Mutating a minibinder against a bacterial antirestriction protein

The target is a bacterial antirestriction protein: MNKSIGDESEQITCREATYESVRNTGCPYFPYFGESKYQFTEAASSLLRELCDEYRVGSWSCMELSNGAWYVYPLDCETMCLKDGDGGLHLMSADGAGLAVTAYLVNQLSWMYHEDGQAEESMAASDHFHNLREFYFEHPDAAAIFNVVD

The starting binder, our first reference, is: MEELLKAVKEFLKKYFGERVADRFLEIFEYIIDNYGDFAGDPELIRLLKEFIEELGKNPEKAFEIFLKLMREFERIMARIDPEFYHKFFFRKR

Predicted starting complex, target first:
């Protein structure tokens, strides 16, 4: 059986978020990362600086997925080398790096909400993480992303 | 069975750090140990057989198939045992 179109639409598509979409879409992760995806991007940039010695600053964009997830990613970079939890280095695209740092933060948020007794918010972050993970199984940088996020 | 798991572990080390490799190996072993429970999912069984066949022959193809196998397993578990899914994949940092 080939991967048919009638395979319950299991293909996850992506599209670049519009400026209006980013501005009008709230970030559900208040109070940890502010009320907008723009403020989430500042957290993502800070984490990327920690994981990638060569990263300094730059512009960011947002990718929206057909399964309801989204991630932010750095512009003006082509490839990046990110550290895992043991200090191992993993080469990936800037798009892959964005996926990795977004997934990392959302996974962290699910834990933080859980510890604070905020079950509904923890579930929402968990669903976001799982939807991002479903997508990065398909990513050309899958192995690198797994190594950094886990 | 020990020979297969050893070969899969050595294969996974080519792509993943030790923690990720050990985690995927645990999932692979679970699928093998509970093969009869998954007989009702022909896609999972097909991917498993294809992976084993390609292991040692074509590493790049074997890796592609392995990722599809792991994704299929995660989809099944998220649907039929969400508590196991959250416990297994949701680790505190």
């Amino acid at each position: 059986m080939n991967k048919s179109i009638g395979d319950e639409s299991e293909q996850i598509t992506c599209r670049e978020a519009t400026y209006e979409s980013v501005r009008n879409t709230g970030c559900p992760y208040f109070p940890y990362f502010g009320e907008s995806k723009y403020q989430f991007t500042e957290a993502a940039s800070s984490l990327l600086r920690e994981l990638c010695d060569e990263y300094r600053v730059g512009s960011w964009s947002c990718m929206e997925l057909s399964n309801g997830a989204w991630y932010v990613y750095p512009l003006d970079c082509e490839t990046m080398c990110l550290k895992d939890g043991d200090g191992g280095l993993h080469l990936m695209s800037a798009d892959g790096a964005g996926l990795a740092v977004t997934a990392y933060l959302v996974n962290q948020l699910s834990w933080m909400y859980h510890e604070d007794g905020q079950a509904e918010e923890s579930m929402a972050a968990s669903d976001h993480f799982h939807n991002l993970r479903e997508f990065y199984f398909e990513h050309p940088d899958a192995a690198a992303i797994f190594n950094v996020v886990d | 069975m020990e020979e297969l798991l050893k070969a899969v572990k050595e294969f996974l080390k080519k792509y993943f750090g030790e923690r990720v490799a050990d985690r995927f190996l645990e999932i692979f072993e679970y699928i093998i140990d509970n093969y009869g429970d998954f007989a009702g999912d022909p896609e999972l069984i097909r991917l498993l057989k294809e992976f084993i066949e390609e292991l040692g022959k074509n590493p790049e193809k074997a890796f592609e198939i392995f990722l599809k196998l792991m994704r299929e397993f995660e989809r099944i578990m998220a649907r039929i045992d969400p508590e196991f899914y959250h416990k297994f994949f949701f680790r505190k940092r």

All structures and binding effects here are predicted by a model, and none is an experimental result.

Problem: What happens when binder Val20, in helix 2, is mutated to Tyr?

Solution: Predicted binding is much weaker, so the reference stays. Val20 rests against target Phe146 and Asp150, whereas the mutant cannot be placed reliably. The ring may be too large for this spot.

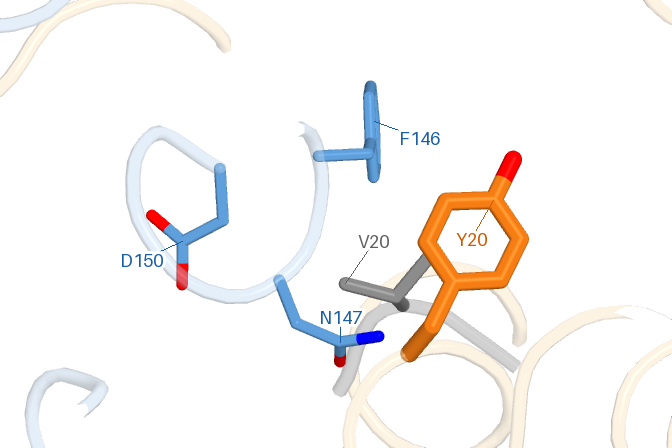
Val20 to Tyr, with the old side chain gray, the new one orange, and target Phe146, Asn147 and Asp150 blue. These views use one predicted model apiece and draw its polar contacts as dashes; a bond that most other predictions lack is treated as absent in the text.

Problem: What about Val20 to Lys, with Glu74 to Tyr and Arg91 to His?

Solution: The combination is predicted to be very damaging, and is dropped. No dependable binding geometry emerges. Replacing the compact valine and removing Glu74's salt bridge to target Arg133 could both contribute.

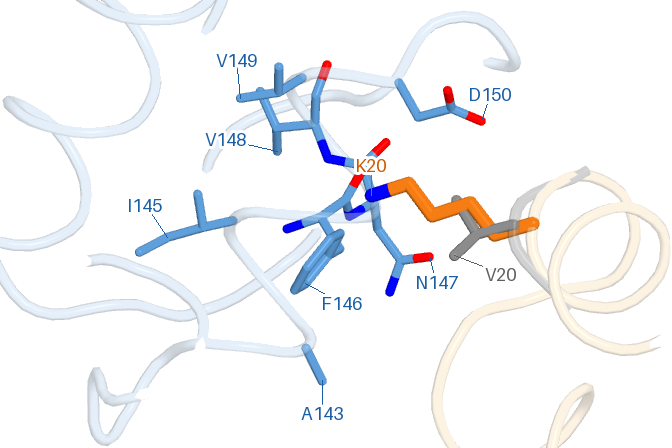
Val20 to Lys, overlaid on the reference pose, near target Phe146, Asn147 and Asp150.

Problem: How does Arg71 to Val, in helix 4, fare?

Solution: It is predicted to weaken binding, and Arg71 stays. Valine still touches target Glu134 and Phe137 but cannot reproduce the salt bridge to target Glu138. The binder shifts, and its Gly17 loses a backbone hydrogen bond to target Asn147.

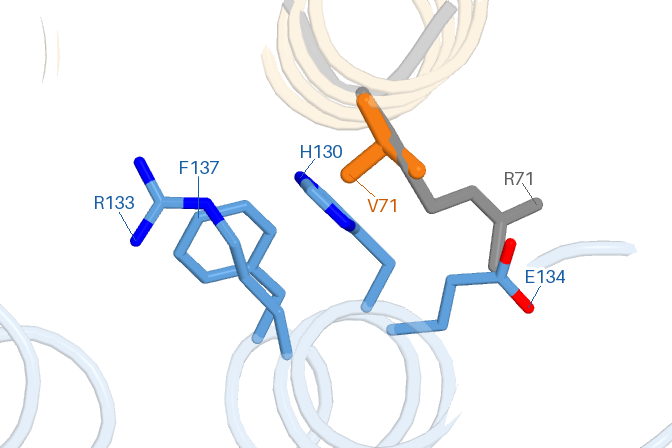
Arg71 to Val, with the old binder overlaid on the new pose, beside target Glu134 and Phe137.

Problem: What follows from Arg23 to Lys, Glu74 to Asp and Arg93 to His?

Solution: Predicted binding is stronger, and this mutant becomes the reference. The shorter Asp74 keeps the salt bridge to target Arg133 and adds a hydrogen bond to target His130, despite lying near the target's like-charged Glu134. At the binder's tail, His93 gains a hydrogen bond to target Tyr104. These gains may outweigh position 23's lost salt bridge to target Asp150, though no mutation is isolated.

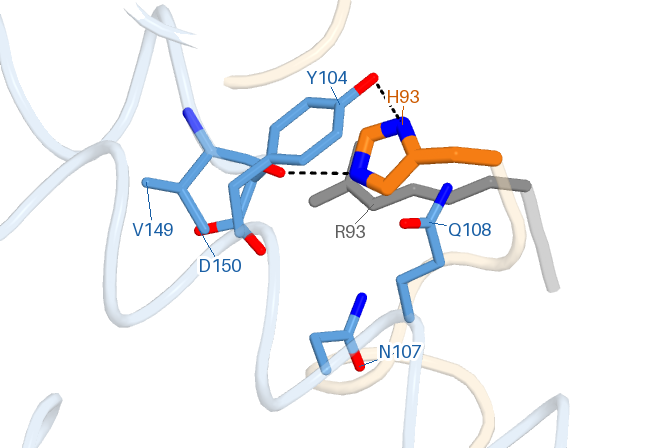
Arg93 to His, beside target Tyr104 and Val149.

Problem: What does Arg71 to Glu do?

Solution: It is predicted to destabilize the complex greatly, and is discarded. The salt bridge to target Glu134 disappears, as do hydrogen bonds to the backbone of target Glu10 and Glu134. This acidic patch probably repels glutamate.

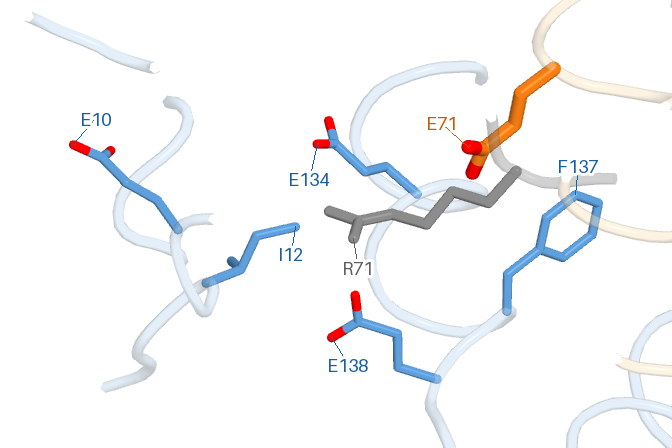
Arg71 to Glu, among target Glu10, Glu134, Phe137 and Glu138.

Problem: How do Leu67 to His, Arg75 to Asn and Phe90 to Val act together?

Solution: Predicted binding is far weaker, and none is kept. His67 gains hydrogen bonds to target Glu134 and Glu138, but Arg75's salt bridge to target Glu10 goes, and the smaller Val90 loses target Ser126 while meeting target Trp111. The blame cannot be apportioned.

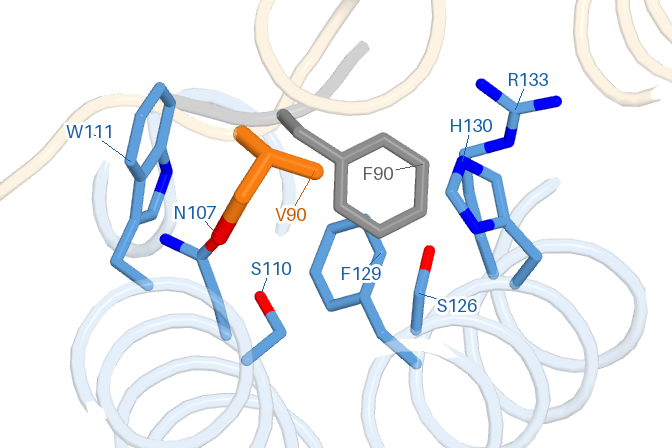
Phe90 to Val, near target Trp111, Ser126 and Phe129.

Problem: What comes of Asp74 to Lys, Arg91 to Tyr and Lys92 to Trp?

Solution: They are predicted to weaken binding severely, so the reference holds. The mutant's placement is uncertain. Plausibly, Lys74 repels target Arg133, while the uncharged Trp92 forfeits a salt bridge to target Glu115.

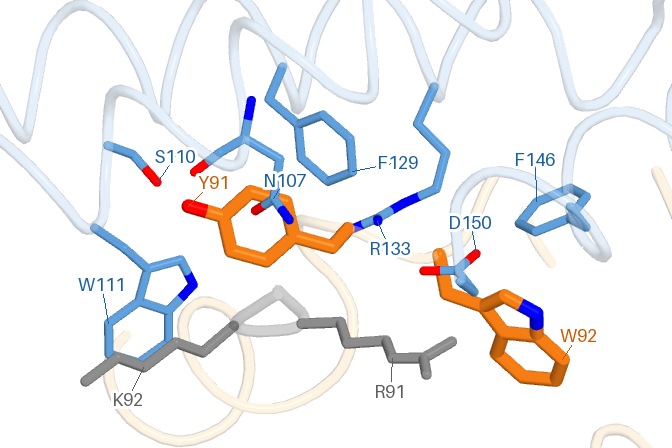
Arg91 to Tyr and Lys92 to Trp, overlaid on the reference pose, near target Asn107, Trp111 and Asp150.

Problem: And Tyr15 to Thr, Tyr85 to Trp and His93 to Trp?

Solution: This set is predicted to be highly damaging, and is left behind. In a shifted pose, Trp93 spreads across target Leu47, Tyr104, Leu105 and Gln108, but the hydrogen bonds of all the replaced residues vanish, including Tyr85's to target His130 and Arg133. Extra nonpolar contact apparently cannot compensate.

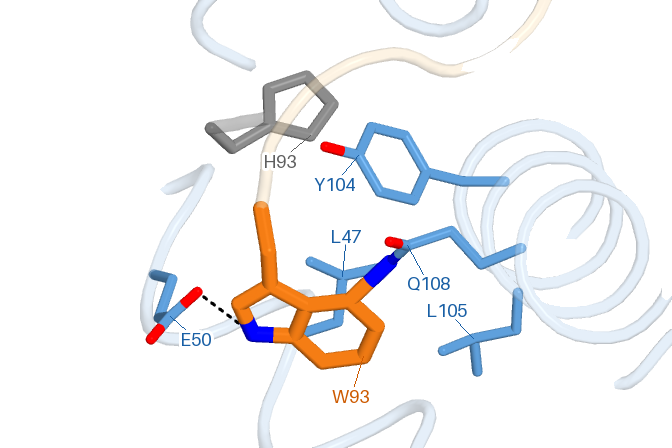
His93 to Trp, with the old binder overlaid on the new pose, beside target Leu47, Tyr104 and Leu105.

Problem: What is the effect of Arg19 to Asn, in helix 2?

Solution: Predicted binding is much weaker, and Arg19 remains. Arginine forms a salt bridge with target Asp86, while the mutant yields no trustworthy complex. Asparagine probably lacks the necessary reach and charge.

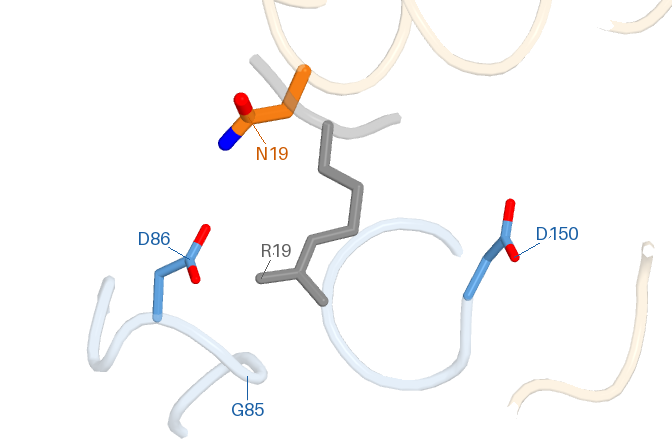
Arg19 to Asn, near target Asp86 and Asp150.

Problem: Where does Ala78 to Tyr, in helix 4, lead?

Solution: It is predicted to stabilize the complex, and joins the reference. Alanine only grazes target His130. Tyrosine lies against that residue and hydrogen-bonds to target Asp127 and the backbone of target Ser126 and Asp127. It seems to fill unused space while delivering its hydroxyl to polar partners.

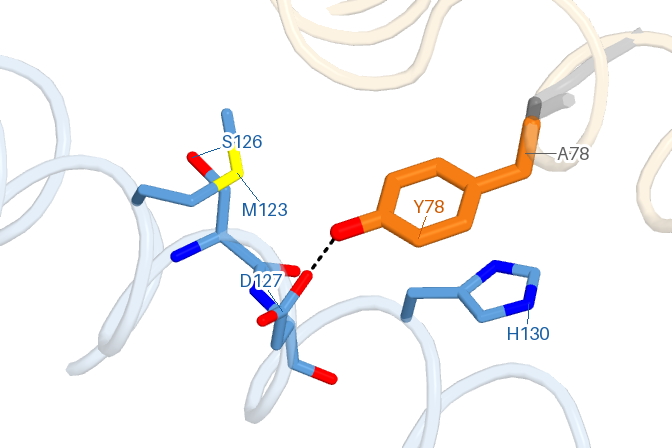
Ala78 to Tyr, beside target Ser126, Asp127 and His130.

Problem: What if Arg71 to Glu accompanies Phe90 to Met and His93 to Ile?

Solution: Predicted binding is far weaker, and the mutant is dropped. Its contacts cannot be modelled reliably. The charge reversal was already costly alone, and removing the rings that meet target Phe129 and Tyr104 may add to the cost.

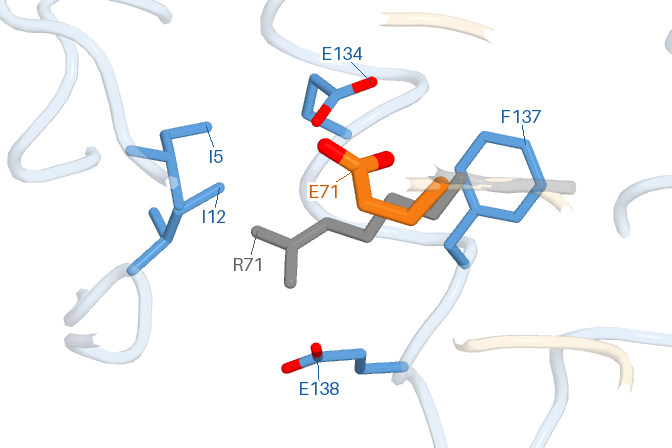
Arg71 to Glu, overlaid on the reference pose, near target Glu134, Phe137 and Glu138.

Problem: How does the complex respond to Arg75 to Leu, in helix 4?

Solution: The mutation is predicted to be tolerated, with binding about unchanged, and the reference keeps Arg75. Leucine loses the salt bridge to target Glu134 but still leans against that residue, suggesting that this charge is dispensable.

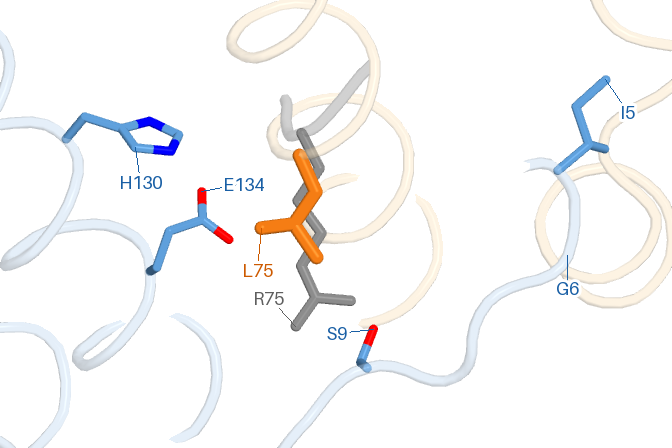
Arg75 to Leu, near target His130 and Glu134.

Problem: What results from Met70 to Tyr, His86 to Thr and Lys92 to Leu?

Solution: Together they are predicted to destabilize the complex sharply, and none is retained. Tyr70 gains a hydrogen bond to target Arg133. However, Thr86 lacks histidine's hydrogen bonds to target Asn107 and Ser110, and Leu92 gives up both target Trp111 and the salt bridge to target Glu115. These losses probably dominate.

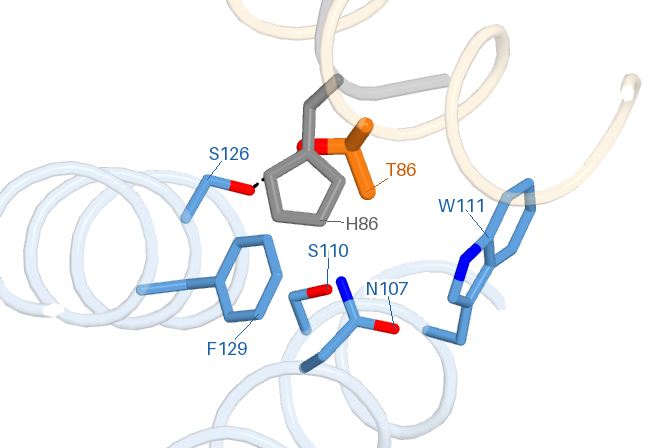
His86 to Thr, near target Asn107, Ser110 and Ser126.

Problem: What should we expect from Lys23 to Pro, in helix 2?

Solution: It is predicted to weaken binding, leaving the reference unchanged. The salt bridge to target Asp150 goes, and binder Tyr15 and Gly17 lose backbone hydrogen bonds to target Asn147, although binder Phe16 gains one. Proline likely distorts the helix and disturbs the preceding loop.

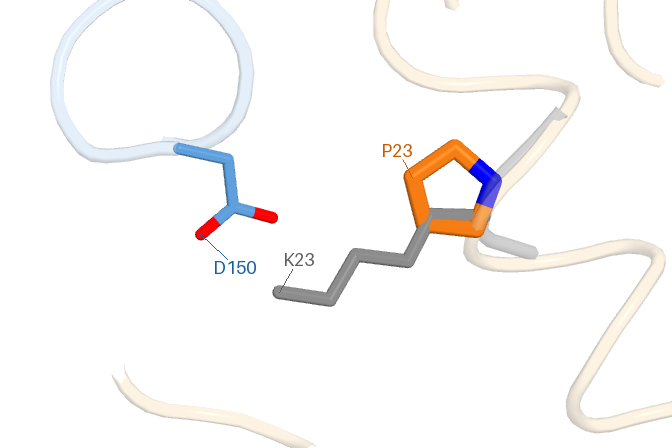
Lys23 to Pro, near target Asp150.

Problem: How do Tyr15 to Asn, Pro82 to Tyr and Arg91 to Ser perform?

Solution: They are predicted to be very damaging, and are set aside. Tyr82 and the Ser91 backbone gain hydrogen bonds to target Ser126 and Asn107, respectively, while binder positions 15 and 86 lose theirs to target Asn147 and Asn107. This exchange hardly explains so large an effect.

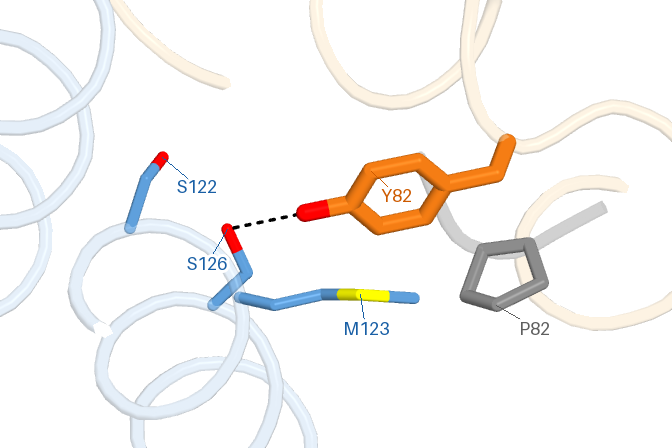
Pro82 to Tyr, beside target Ser122, Met123 and Ser126.

Problem: What should we expect from Lys23 to Phe?

Solution: It is predicted to be advantageous, and enters the reference. Phe23 loses the salt bridge to target Asp150 and merely brushes target Arg133, so its own contacts do not explain the gain. The benefit may be indirect: binder Phe63 now meets target Ala143, and binder Tyr85 hydrogen-bonds to target His130, though other contacts lapse. Proline's penalty therefore probably came from backbone geometry rather than lost charge.

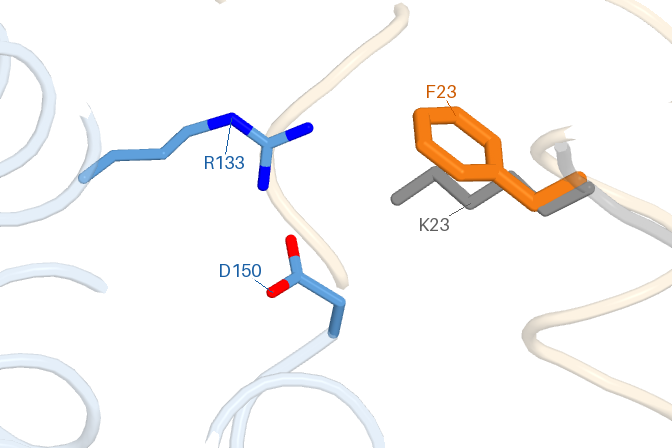
Lys23 to Phe, near target Arg133 and Asp150.

Problem: What does Tyr78 to Thr do?

Solution: Predicted binding is much weaker, so Tyr78 stays. Threonine still touches target His130 but loses the hydrogen bond to target Asp127. Like alanine, it seems too short to span the gap.

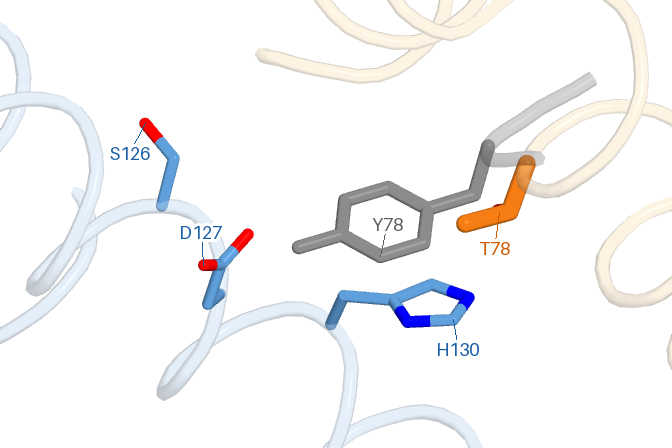
Tyr78 to Thr, beside target Ser126, Asp127 and His130.

The best design carries Arg23 to Phe, Glu74 to Asp, Ala78 to Tyr and Arg93 to His, and its predicted binding is much stronger than the starting binder's. Its sequence is: MEELLKAVKEFLKKYFGERVADFFLEIFEYIIDNYGDFAGDPELIRLLKEFIEELGKNPEKAFEIFLKLMREFDRIMYRIDPEFYHKFFFRKH

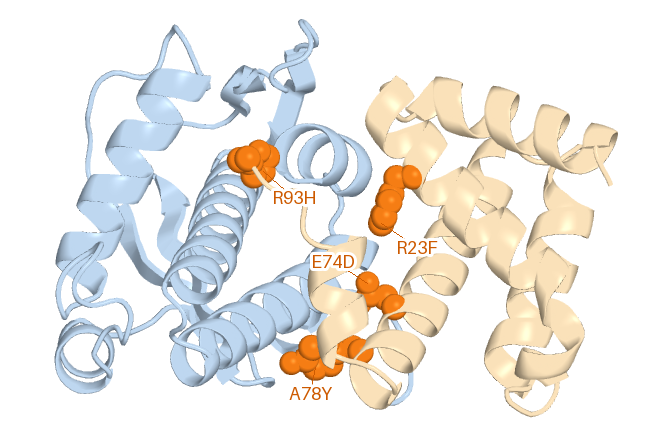
The final complex, with the target pale blue, the binder pale orange and side chains that differ from the start as orange spheres.

What does this target want from a binder? Along helix 4, the predictions favor a positive Arg71 facing the acidic patch around target Glu134, and a long, hydrogen-bonding Tyr78 reaching target Asp127. In helix 2, they favor Arg19 paired with target Asp86, a compact Val20 against target Phe146, and Phe over Lys at position 23. Nearby, the backbone of binder Tyr15 and Gly17 holds target Asn147.

With less certainty, because these positions changed only in combination, the predictions favor an acid at binder position 74 for target Arg133, hydrogen-bonding rings at 85, 86 and 93, an aromatic Phe90, and Lys92 for target Glu115. Binder position 75 accepts leucine. The changes to avoid are a bulky ring at 20, proline at 23, a negative charge at 71, and short side chains at 19, 71 or 78.